Target, head decoration protein: MAFNNAVLQEVSDLPAGEVIKASPHNVSAFEVFQNGLIEGRFVKFDAGSIDILDASATPTIAGIAKRKVTGEIGPGVYSTSGIEIDQVAEVINFGFATVTVQDAAAPSKYDPVYAINLDSAEAGKATENSGATGALAVADCVFWEQKAANVWLVRMNKFL

Starting design, a 73-residue minibinder: SEELKKALEDLINSDPESFIRNYARFFDIYDEFDKSGKDPEEADRLYNKMEEKYEKNGGYEGFQKMMEKLQSQ

The predicted pose of the binder on its target:
């Protein structure tokens, strides 16, 4: 019996900022500091809150900003953008989660993960290229599996 | 190698508290086993057994309850 490819494709495609619930994981909630977040990007701790990566000298990576299911917010409009300043954001800080990768990135499974630490549209995207401008190593984090064109599953083994 | 496989199986088969304490070590060993490329079907099987153990012990809620228990010790 032939297997239905539509089912496989549906399971394979994930947006950035999703967590794999079938494996051990953790999601923590934090207040957003000075800038709105983009879901599916690496974010940093800042003064007990979280913020975008912005070229600061020694940021502490908090995890990946978790995608929210907000539903329709206007006629035919769904929330597709960042999390507002002074709101609470969920951050995936342990387990398997999807992240937006740079257009030029070409990771393989087990490649080390670098987050882009720049005050730019690239802030918090992932790459395997340690030489990329703004590349900041994400401790205990590796690329696992591609889930869409510019979206990869990463494994974060950091402990809370 | 057979040593790595046995170590992974021992961790997977341990009691739930021991498994959670050693979760990072599981992946240290798993990565070495899987990266060799010598037995990808066995790597997949061991990874799936890890997920089965997580789910059988209550998944996220079970993990959170176990972490609370460990912190109270």
């Amino acid at each position: 019996m032939a297997f239905n490819n539509a089912v496989l494709q549906e399971v394979s495609d994930l947006p950035a900022g999703e967590v794999i619930k079938a494996s051990p994981h953790n999601v923590s909630a934090f207040e957003v500091f000075q800038n709105g977040l983009i879901e599916g990007r690496f974010v940093k701790f800042d003064a007990g809150s979280i913020d975008i990566l912005d070229a600061s000298a020694t940021p502490t990576i908090a995890g990946i900003a978790k995608r929210k299911v907000t539903g329709e917010i206007g006629p035919g409009v769904y929330s597709t953008s960042g999390i507002e300043i002074d709101q609470v954001a969920e951050v995936i800080n342990f387990g398997f989660a999807t992240v937006t990768v740079q257009d030029a990135a070409a990771p393989s499974k087990y490649d080390p993960v670098y987050a882009i630490n720049l005050d730019s549209a690239e802030a918090g995207k992932a790459t395997e290229n340690s030489g990329a401008t703004g590349a900041l190593a994400v401790a205990d984090c590796v690329f696992w599996e591609q889930k869409a064109a510019n979206v990869w599953l990463v494994r974060m083994n950091k402990f809370l | 190698s057979e040593e790595l496989k046995k170590a992974l199986e021992d961790l997977i088969n341990s009691d739930p508290e021991s498994f959670i304490r050693n979760y990072a070590r599981f992946f240290d060993i798993y990565d070495e086993f899987d990266k060799s490329g010598k037995d990808p079907e066995e790597a997949d099987r061991l990874y799936n057994k890890m997920e089965e153990k997580y789910e059988k012990n209550g998944g996220y809620e079970g993990f959170q309850k176990m972490m609370e228990k460990l912190q109270s010790q």

The binder's helices 3 and 4 lie against the target's Ala22 to Asn26 stretch. Helix 2 reaches target Pro24, Phe94, Phe96, Trp144 and Arg155, and a loop carrying Lys109 and Tyr110.

All structures and binding effects here are computed, and none has been checked by experiment. Each trial makes swaps in the best binder so far, called the reference.

## Trial 1

What does Glu51Phe do in helix 3?

Prediction: Computed binding goes down. Glu51 touches target Ala22 and hydrogen-bonds to Ser23. Phenylalanine touches both but cannot form that bond, and binder Tyr54 also loses its bond to target His25. These polar losses probably outweigh the added bulk.

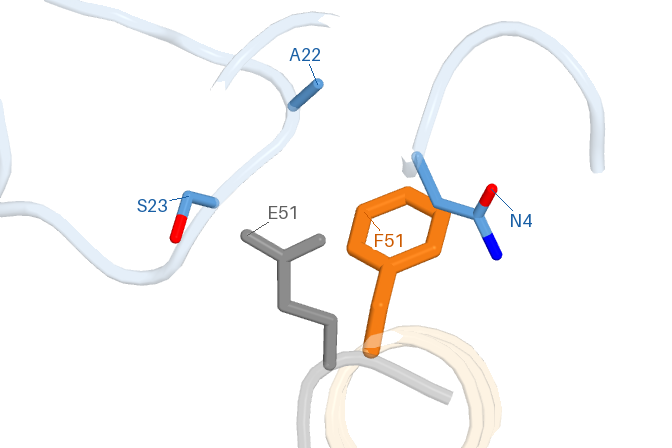
Glu51Phe, with the old side chain gray, the new one orange, and target Asn4, Ala22 and Ser23 blue. Throughout, dashed lines are the polar contacts of just the one model drawn; the description keeps to bonds found in a majority of the models.

## Trial 2

How does Tyr47Thr + Tyr54Val fare in helix 3?

Prediction: The pair is predicted to be very damaging. Tyr47 hydrogen-bonds to target Ser23 and touches Phe96, while binder Tyr54 covers target Ala22 to Pro24 and bonds to His25. The variant cannot be placed reliably. Short, branched side chains may cost both reach and helix stability, but neither swap can be singled out.

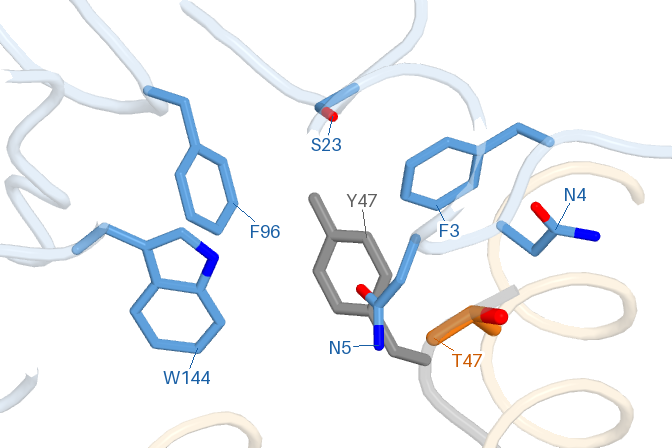
Tyr47Thr near target Phe3, Ser23, Phe96 and Trp144.

## Trial 3

What follows from Phe27Met in helix 2?

Prediction: The modelled interaction gets stronger. Phe27 rests against target Phe96 and Arg155, and methionine keeps only Arg155. Elsewhere, binder Phe19 gains target Pro24 and binder Asp44 gains target Ala2 and Asn4, although binder Tyr47 and Gln64 lose contacts. A flexible side chain may let the helices settle differently. Phe27Met joins the reference.

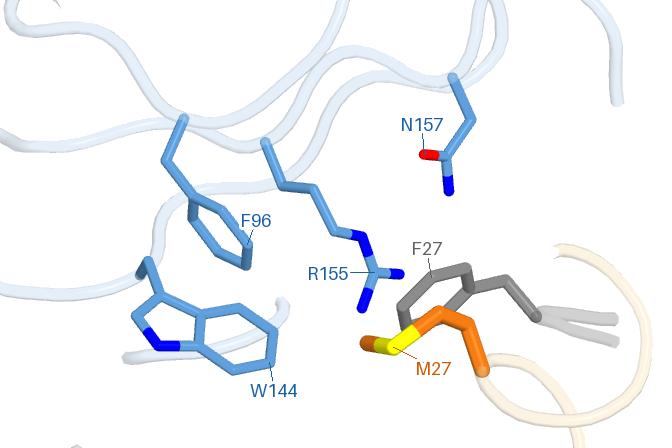
Phe27Met among target Phe96, Trp144, Arg155 and Asn157.

## Trial 4

What happens with Tyr60Gln in helix 4?

Prediction: Computed binding drops sharply. Tyr60 lies against target His25 and Asn26 and hydrogen-bonds to the Val27 backbone. Glutamine touches and bonds to His25 alone, which suggests that nearby hydrogen bonds cannot replace the ring's surface and reach.

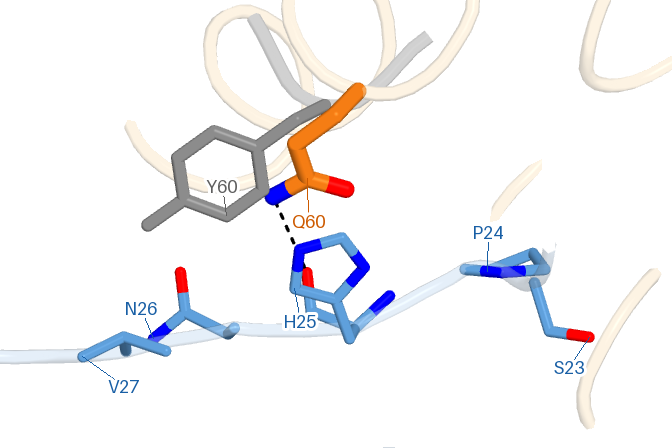
Tyr60Gln beside target His25, Asn26 and Val27.

## Trial 5

How does Ala24Ile in helix 2 compare?

Prediction: It is predicted to be tolerated, with binding about unchanged. The side chain trades target Leu160 for Phe94, while binder Phe19 leaves target Pro24. The hydrophobic gains and losses may roughly cancel. The reference keeps Ala24.

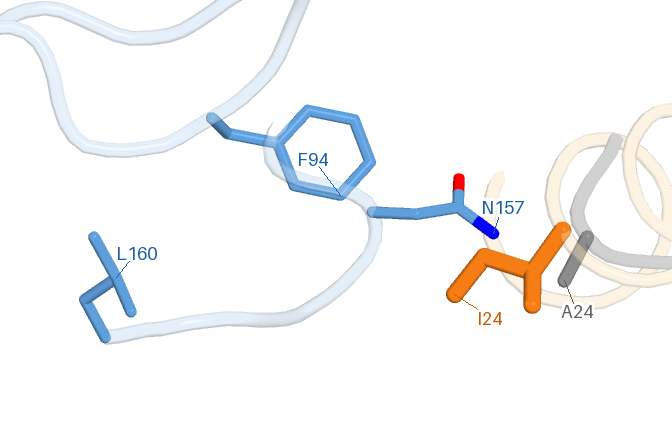
Ala24Ile with target Phe94, Asn157 and Leu160.

## Trial 6

What does Asp44Ser + Tyr47Met do in helix 3?

Prediction: The modelled interaction gets weaker. Asp44 hydrogen-bonds to the target backbone from Phe3 to Asn5, whereas serine makes no lasting contact. Binder Met47 reaches target Phe96 but gives up Phe3 and the bond to Ser23. Either swap could loosen the hold on the target's N-terminus.

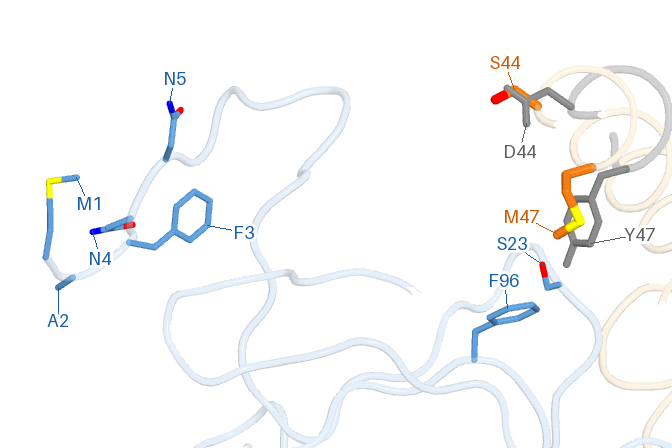
Asp44Ser + Tyr47Met near target Met1 to Asn5, Ser23 and Phe96.

## Trial 7

What is the effect of Glu55Leu in helix 3?

Prediction: The variant is less likely to bind, by the model. Both side chains only graze target Ala22, so local contacts do not explain the result. Binder Asp44 loses contacts with target Ala2 and Asn4, hinting at an indirect effect.

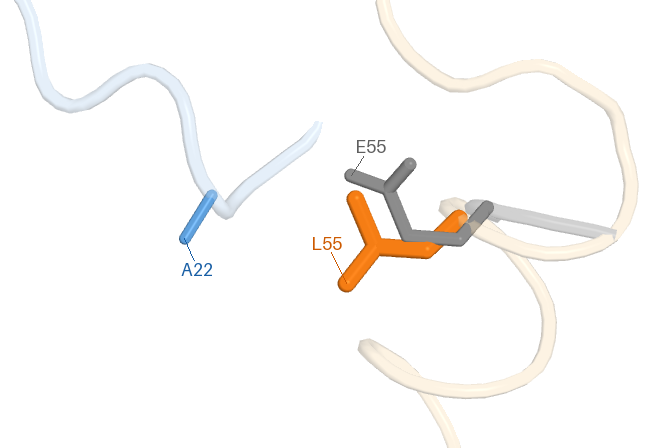
Glu55Leu beside target Ala22.

## Trial 8

How does Phe19Met fare in helix 2?

Prediction: It is predicted to be harmful. Phe19 sits against target Pro24, and methionine finds no stable partner. Aromatic rings pack well against proline, and a flexible chain probably cannot offer the same flat face.

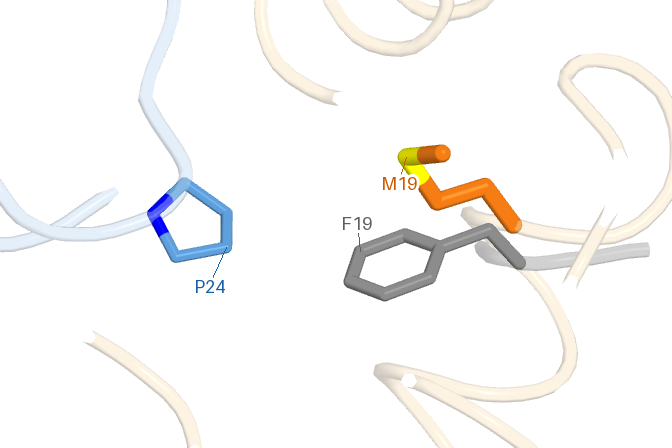
Phe19Met next to target Pro24.

## Trial 9

What comes of Lys35Ile + Glu51Ser, in helices 2 and 3?

Prediction: Computed binding falls steeply. Ile35 touches target Tyr110, as lysine does. In this reference, Glu51 hydrogen-bonds to target Ser23 and the Met1 backbone, while serine instead touches Val7 and bonds to the Ala22 backbone. Losing glutamate's link between Met1 and Ser23 is a plausible cause, though Lys35Ile may contribute.

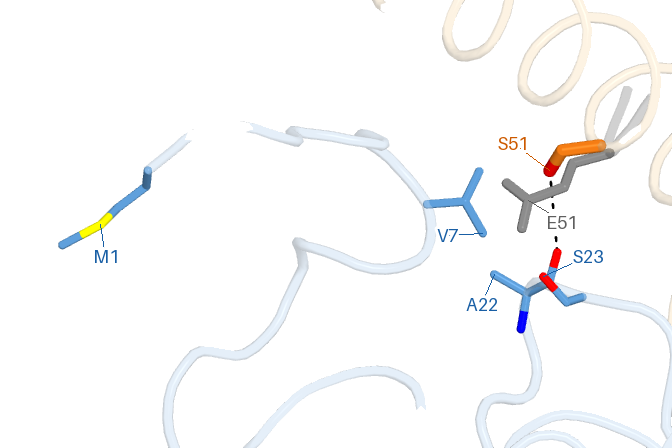
Glu51Ser with target Met1, Val7, Ala22 and Ser23.

## Trial 10

What happens with Ala24Ile + Asp31Trp in helix 2?

Prediction: The modelled interaction gets much weaker. Asp31 forms a salt bridge with target Arg155 and a hydrogen bond with Tyr110. Tryptophan loses both, though it lies against target Tyr110, Val142 and Trp144. Binder Ile24 meets target Phe94, Asn157 and Phe159. Since Ala24Ile alone is neutral, Asp31Trp is the likelier cause.

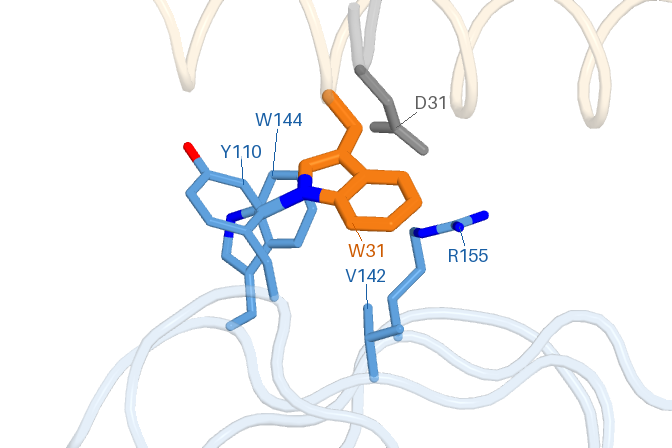
Asp31Trp among target Tyr110, Val142, Trp144 and Arg155.

## Trial 11

How does Tyr47Leu + Tyr60Pro compare?

Prediction: The pair is predicted to be damaging. Leu47 loses tyrosine's contacts with target Phe3 and Ser23. Binder Pro60 keeps target His25 but not Asn26 or Val27, and may also disturb helix 4. The two effects cannot be separated.

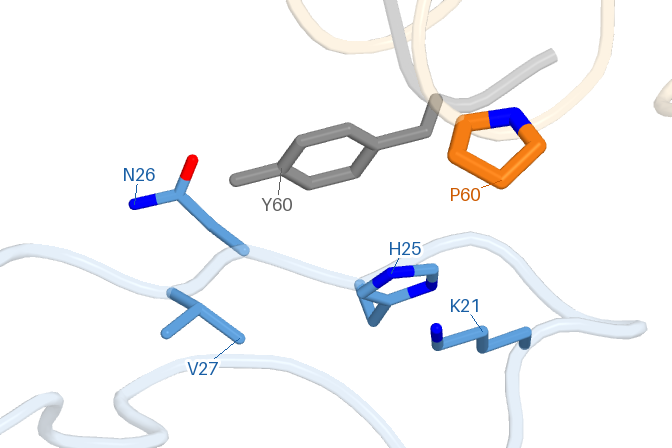
Tyr60Pro near target Lys21, His25, Asn26 and Val27.

## Trial 12

What does Asn48Trp do in helix 3?

Prediction: Computed binding goes down. Asn48 only brushes target Met1 and Ala2. Tryptophan settles against Met1, but binder Glu51 loses its packing with target Ala22 and Ser23, so the large ring may displace a useful neighbour.

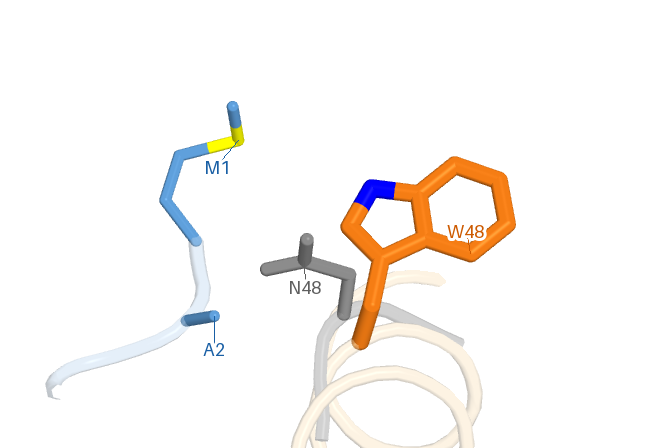
Asn48Trp beside target Met1 and Ala2.

## Trial 13

What follows from Asp15Pro + Ser18Asp, where a loop leads into helix 2?

Prediction: The pair is predicted to be advantageous. Neither position holds a target contact before or after, so direct contacts do not explain the gain. Proline may stiffen the loop, and a negative charge often stabilises the start of a helix, but neither swap is tested alone. Both join Phe27Met in the reference.

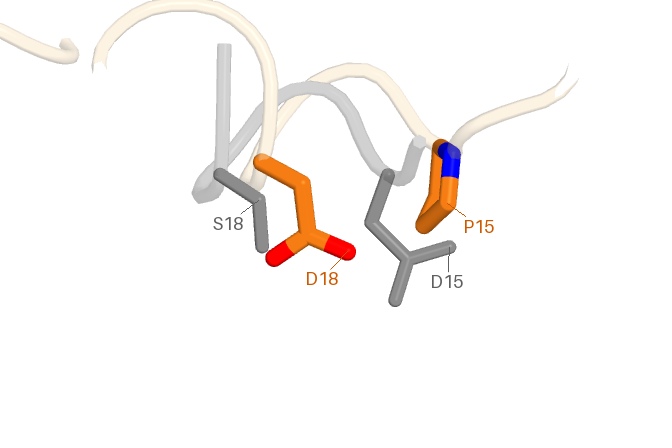
Asp15Pro + Ser18Asp, with no target residue close enough to draw.

## Trial 14

What is the effect of Glu55Leu + Tyr60Gln?

Prediction: The modelled interaction weakens. Leu55 loses a glancing contact with target Ala22, and binder Gln60 keeps target His25 without Asn26 or Val27. Binder Asp44 also loses hydrogen bonds to the target backbone. Each swap is unfavorable alone on the earlier reference, so both may contribute.

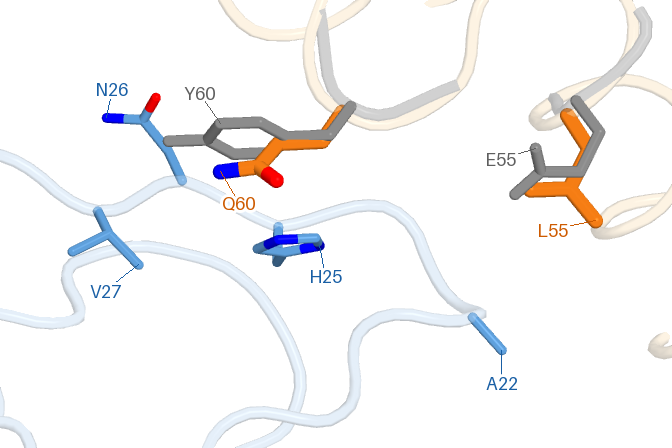
Glu55Leu + Tyr60Gln with target Ala22, His25, Asn26 and Val27.

## Trial 15

How does Phe19Ile fare?

Prediction: The variant is far less likely to bind, by the model. Its placement is too uncertain to assign new contacts. Like methionine, isoleucine is hydrophobic but lacks the ring that meets target Pro24, suggesting that shape matters here, perhaps for the binder's own fold too.

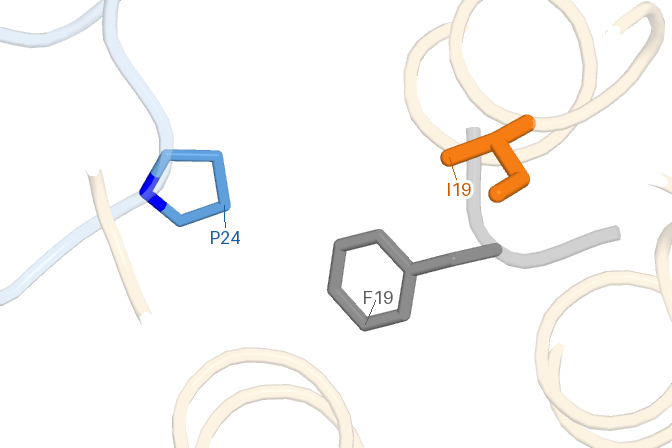
Phe19Ile next to target Pro24.

## Trial 16

What comes of Asn22Asp + Glu41Lys, in helices 2 and 3?

Prediction: The pair is predicted to be very harmful. Binder Asn22 has no lasting target contact, and Glu41 touches target Ala6. The model finds no dependable arrangement for the variant. Both swaps alter charge, but the contacts do not explain so large a loss.

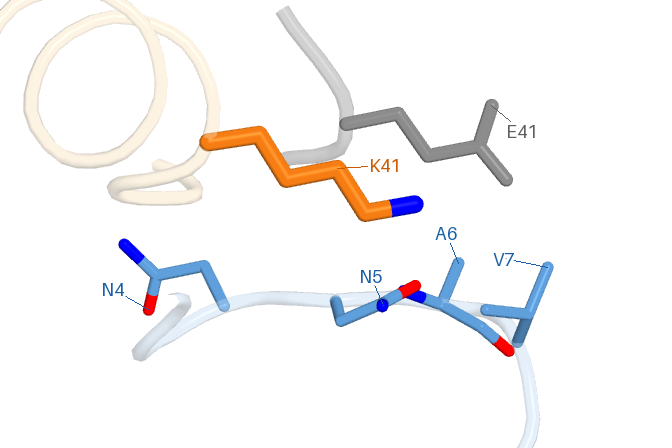
Glu41Lys, with the variant laid onto the reference's pose, near target Asn4 to Val7.

## Trial 17

What happens with Leu11Ile + Tyr60Gln?

Prediction: Computed binding goes far down. Position 11, in helix 1, has no steady target partner either way. Gln60 bonds to target His25 but again loses Asn26 and Val27. That resembles Tyr60Gln alone and could account for the drop, though Leu11Ile may affect the fold.

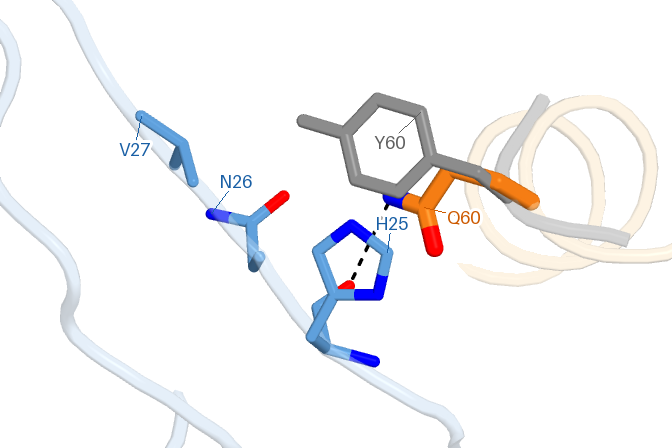
Tyr60Gln against target His25, Asn26 and Val27.

## Trial 18

What does Tyr54Glu do in helix 3?

Prediction: The modelled interaction becomes much weaker. Tyr54 spans target Ala22, Ser23 and Pro24 and hydrogen-bonds to His25, while glutamate retains only Pro24. A charged chain probably covers this loop poorly compared with a broad ring tipped by a hydroxyl.

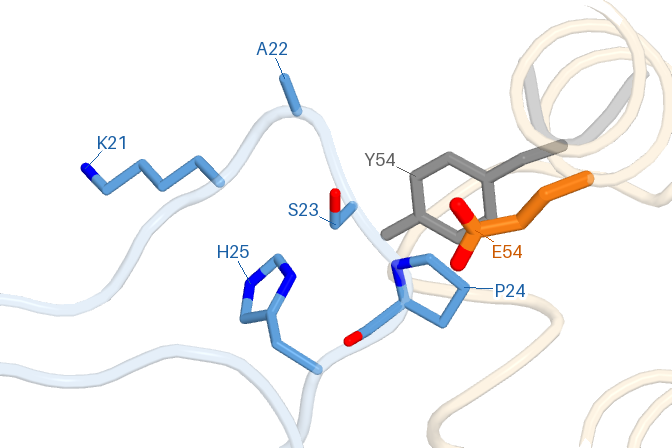
Tyr54Glu along target Lys21 to His25.

## Trial 19

How does Asp34Tyr in helix 2 compare?

Prediction: It is predicted to be damaging. Asp34 makes a salt bridge with target Lys109 and a hydrogen bond with Tyr110. Tyrosine touches both but forms neither bond, suggesting that this loop prefers a matching charge to extra surface.

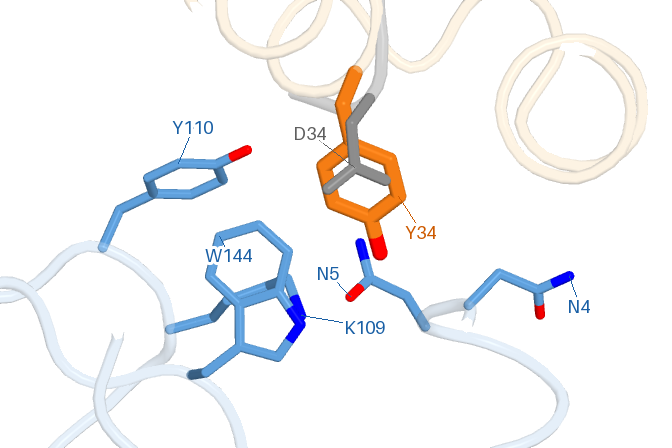
Asp34Tyr near target Lys109, Tyr110 and Trp144.

## The design and its interface

The best design carries Asp15Pro + Ser18Asp + Phe27Met and is predicted to bind far better than the start, with a confidently modelled interface.

Final sequence: SEELKKALEDLINSPPEDFIRNYARFMDIYDEFDKSGKDPEEADRLYNKMEEKYEKNGGYEGFQKMMEKLQSQ

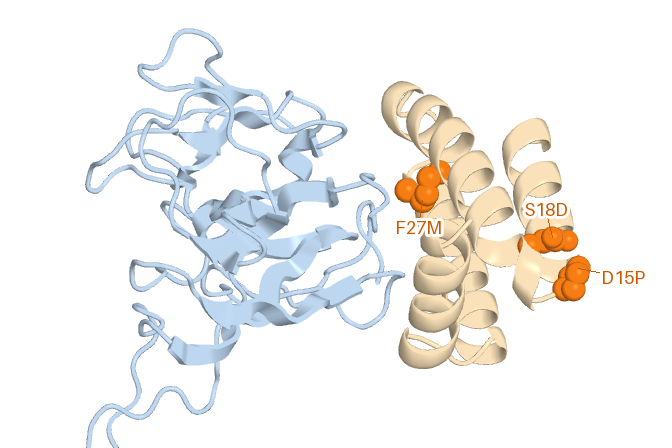
The whole final complex, with the target pale blue, the binder pale orange, and Asp15Pro + Ser18Asp + Phe27Met as orange spheres.

The predictions favor aromatic side chains around the target's Ala22 to Val27 stretch. Binder Phe19 and Tyr54 meet target Pro24, while binder Tyr47, Tyr54 and Tyr60 combine packing with hydrogen bonds. Binder Tyr23, Met50 and Phe63 also surround that proline, though no trial tests them.

They also favor acidic side chains with specific partners: binder Asp31 for target Arg155 and Tyr110, binder Asp34 for target Lys109 and Tyr110, and binder Asp44 and Glu51 for the target's N-terminal backbone. Methionine is preferred to phenylalanine at binder position 27, and Pro15 with Asp18 is predicted to help from outside the interface.

By these predictions, a binder should avoid replacing the rings at positions 19, 47, 54 and 60, trading its paired acids for aromatic bulk, or placing large hydrophobic side chains at edge positions 48 and 55.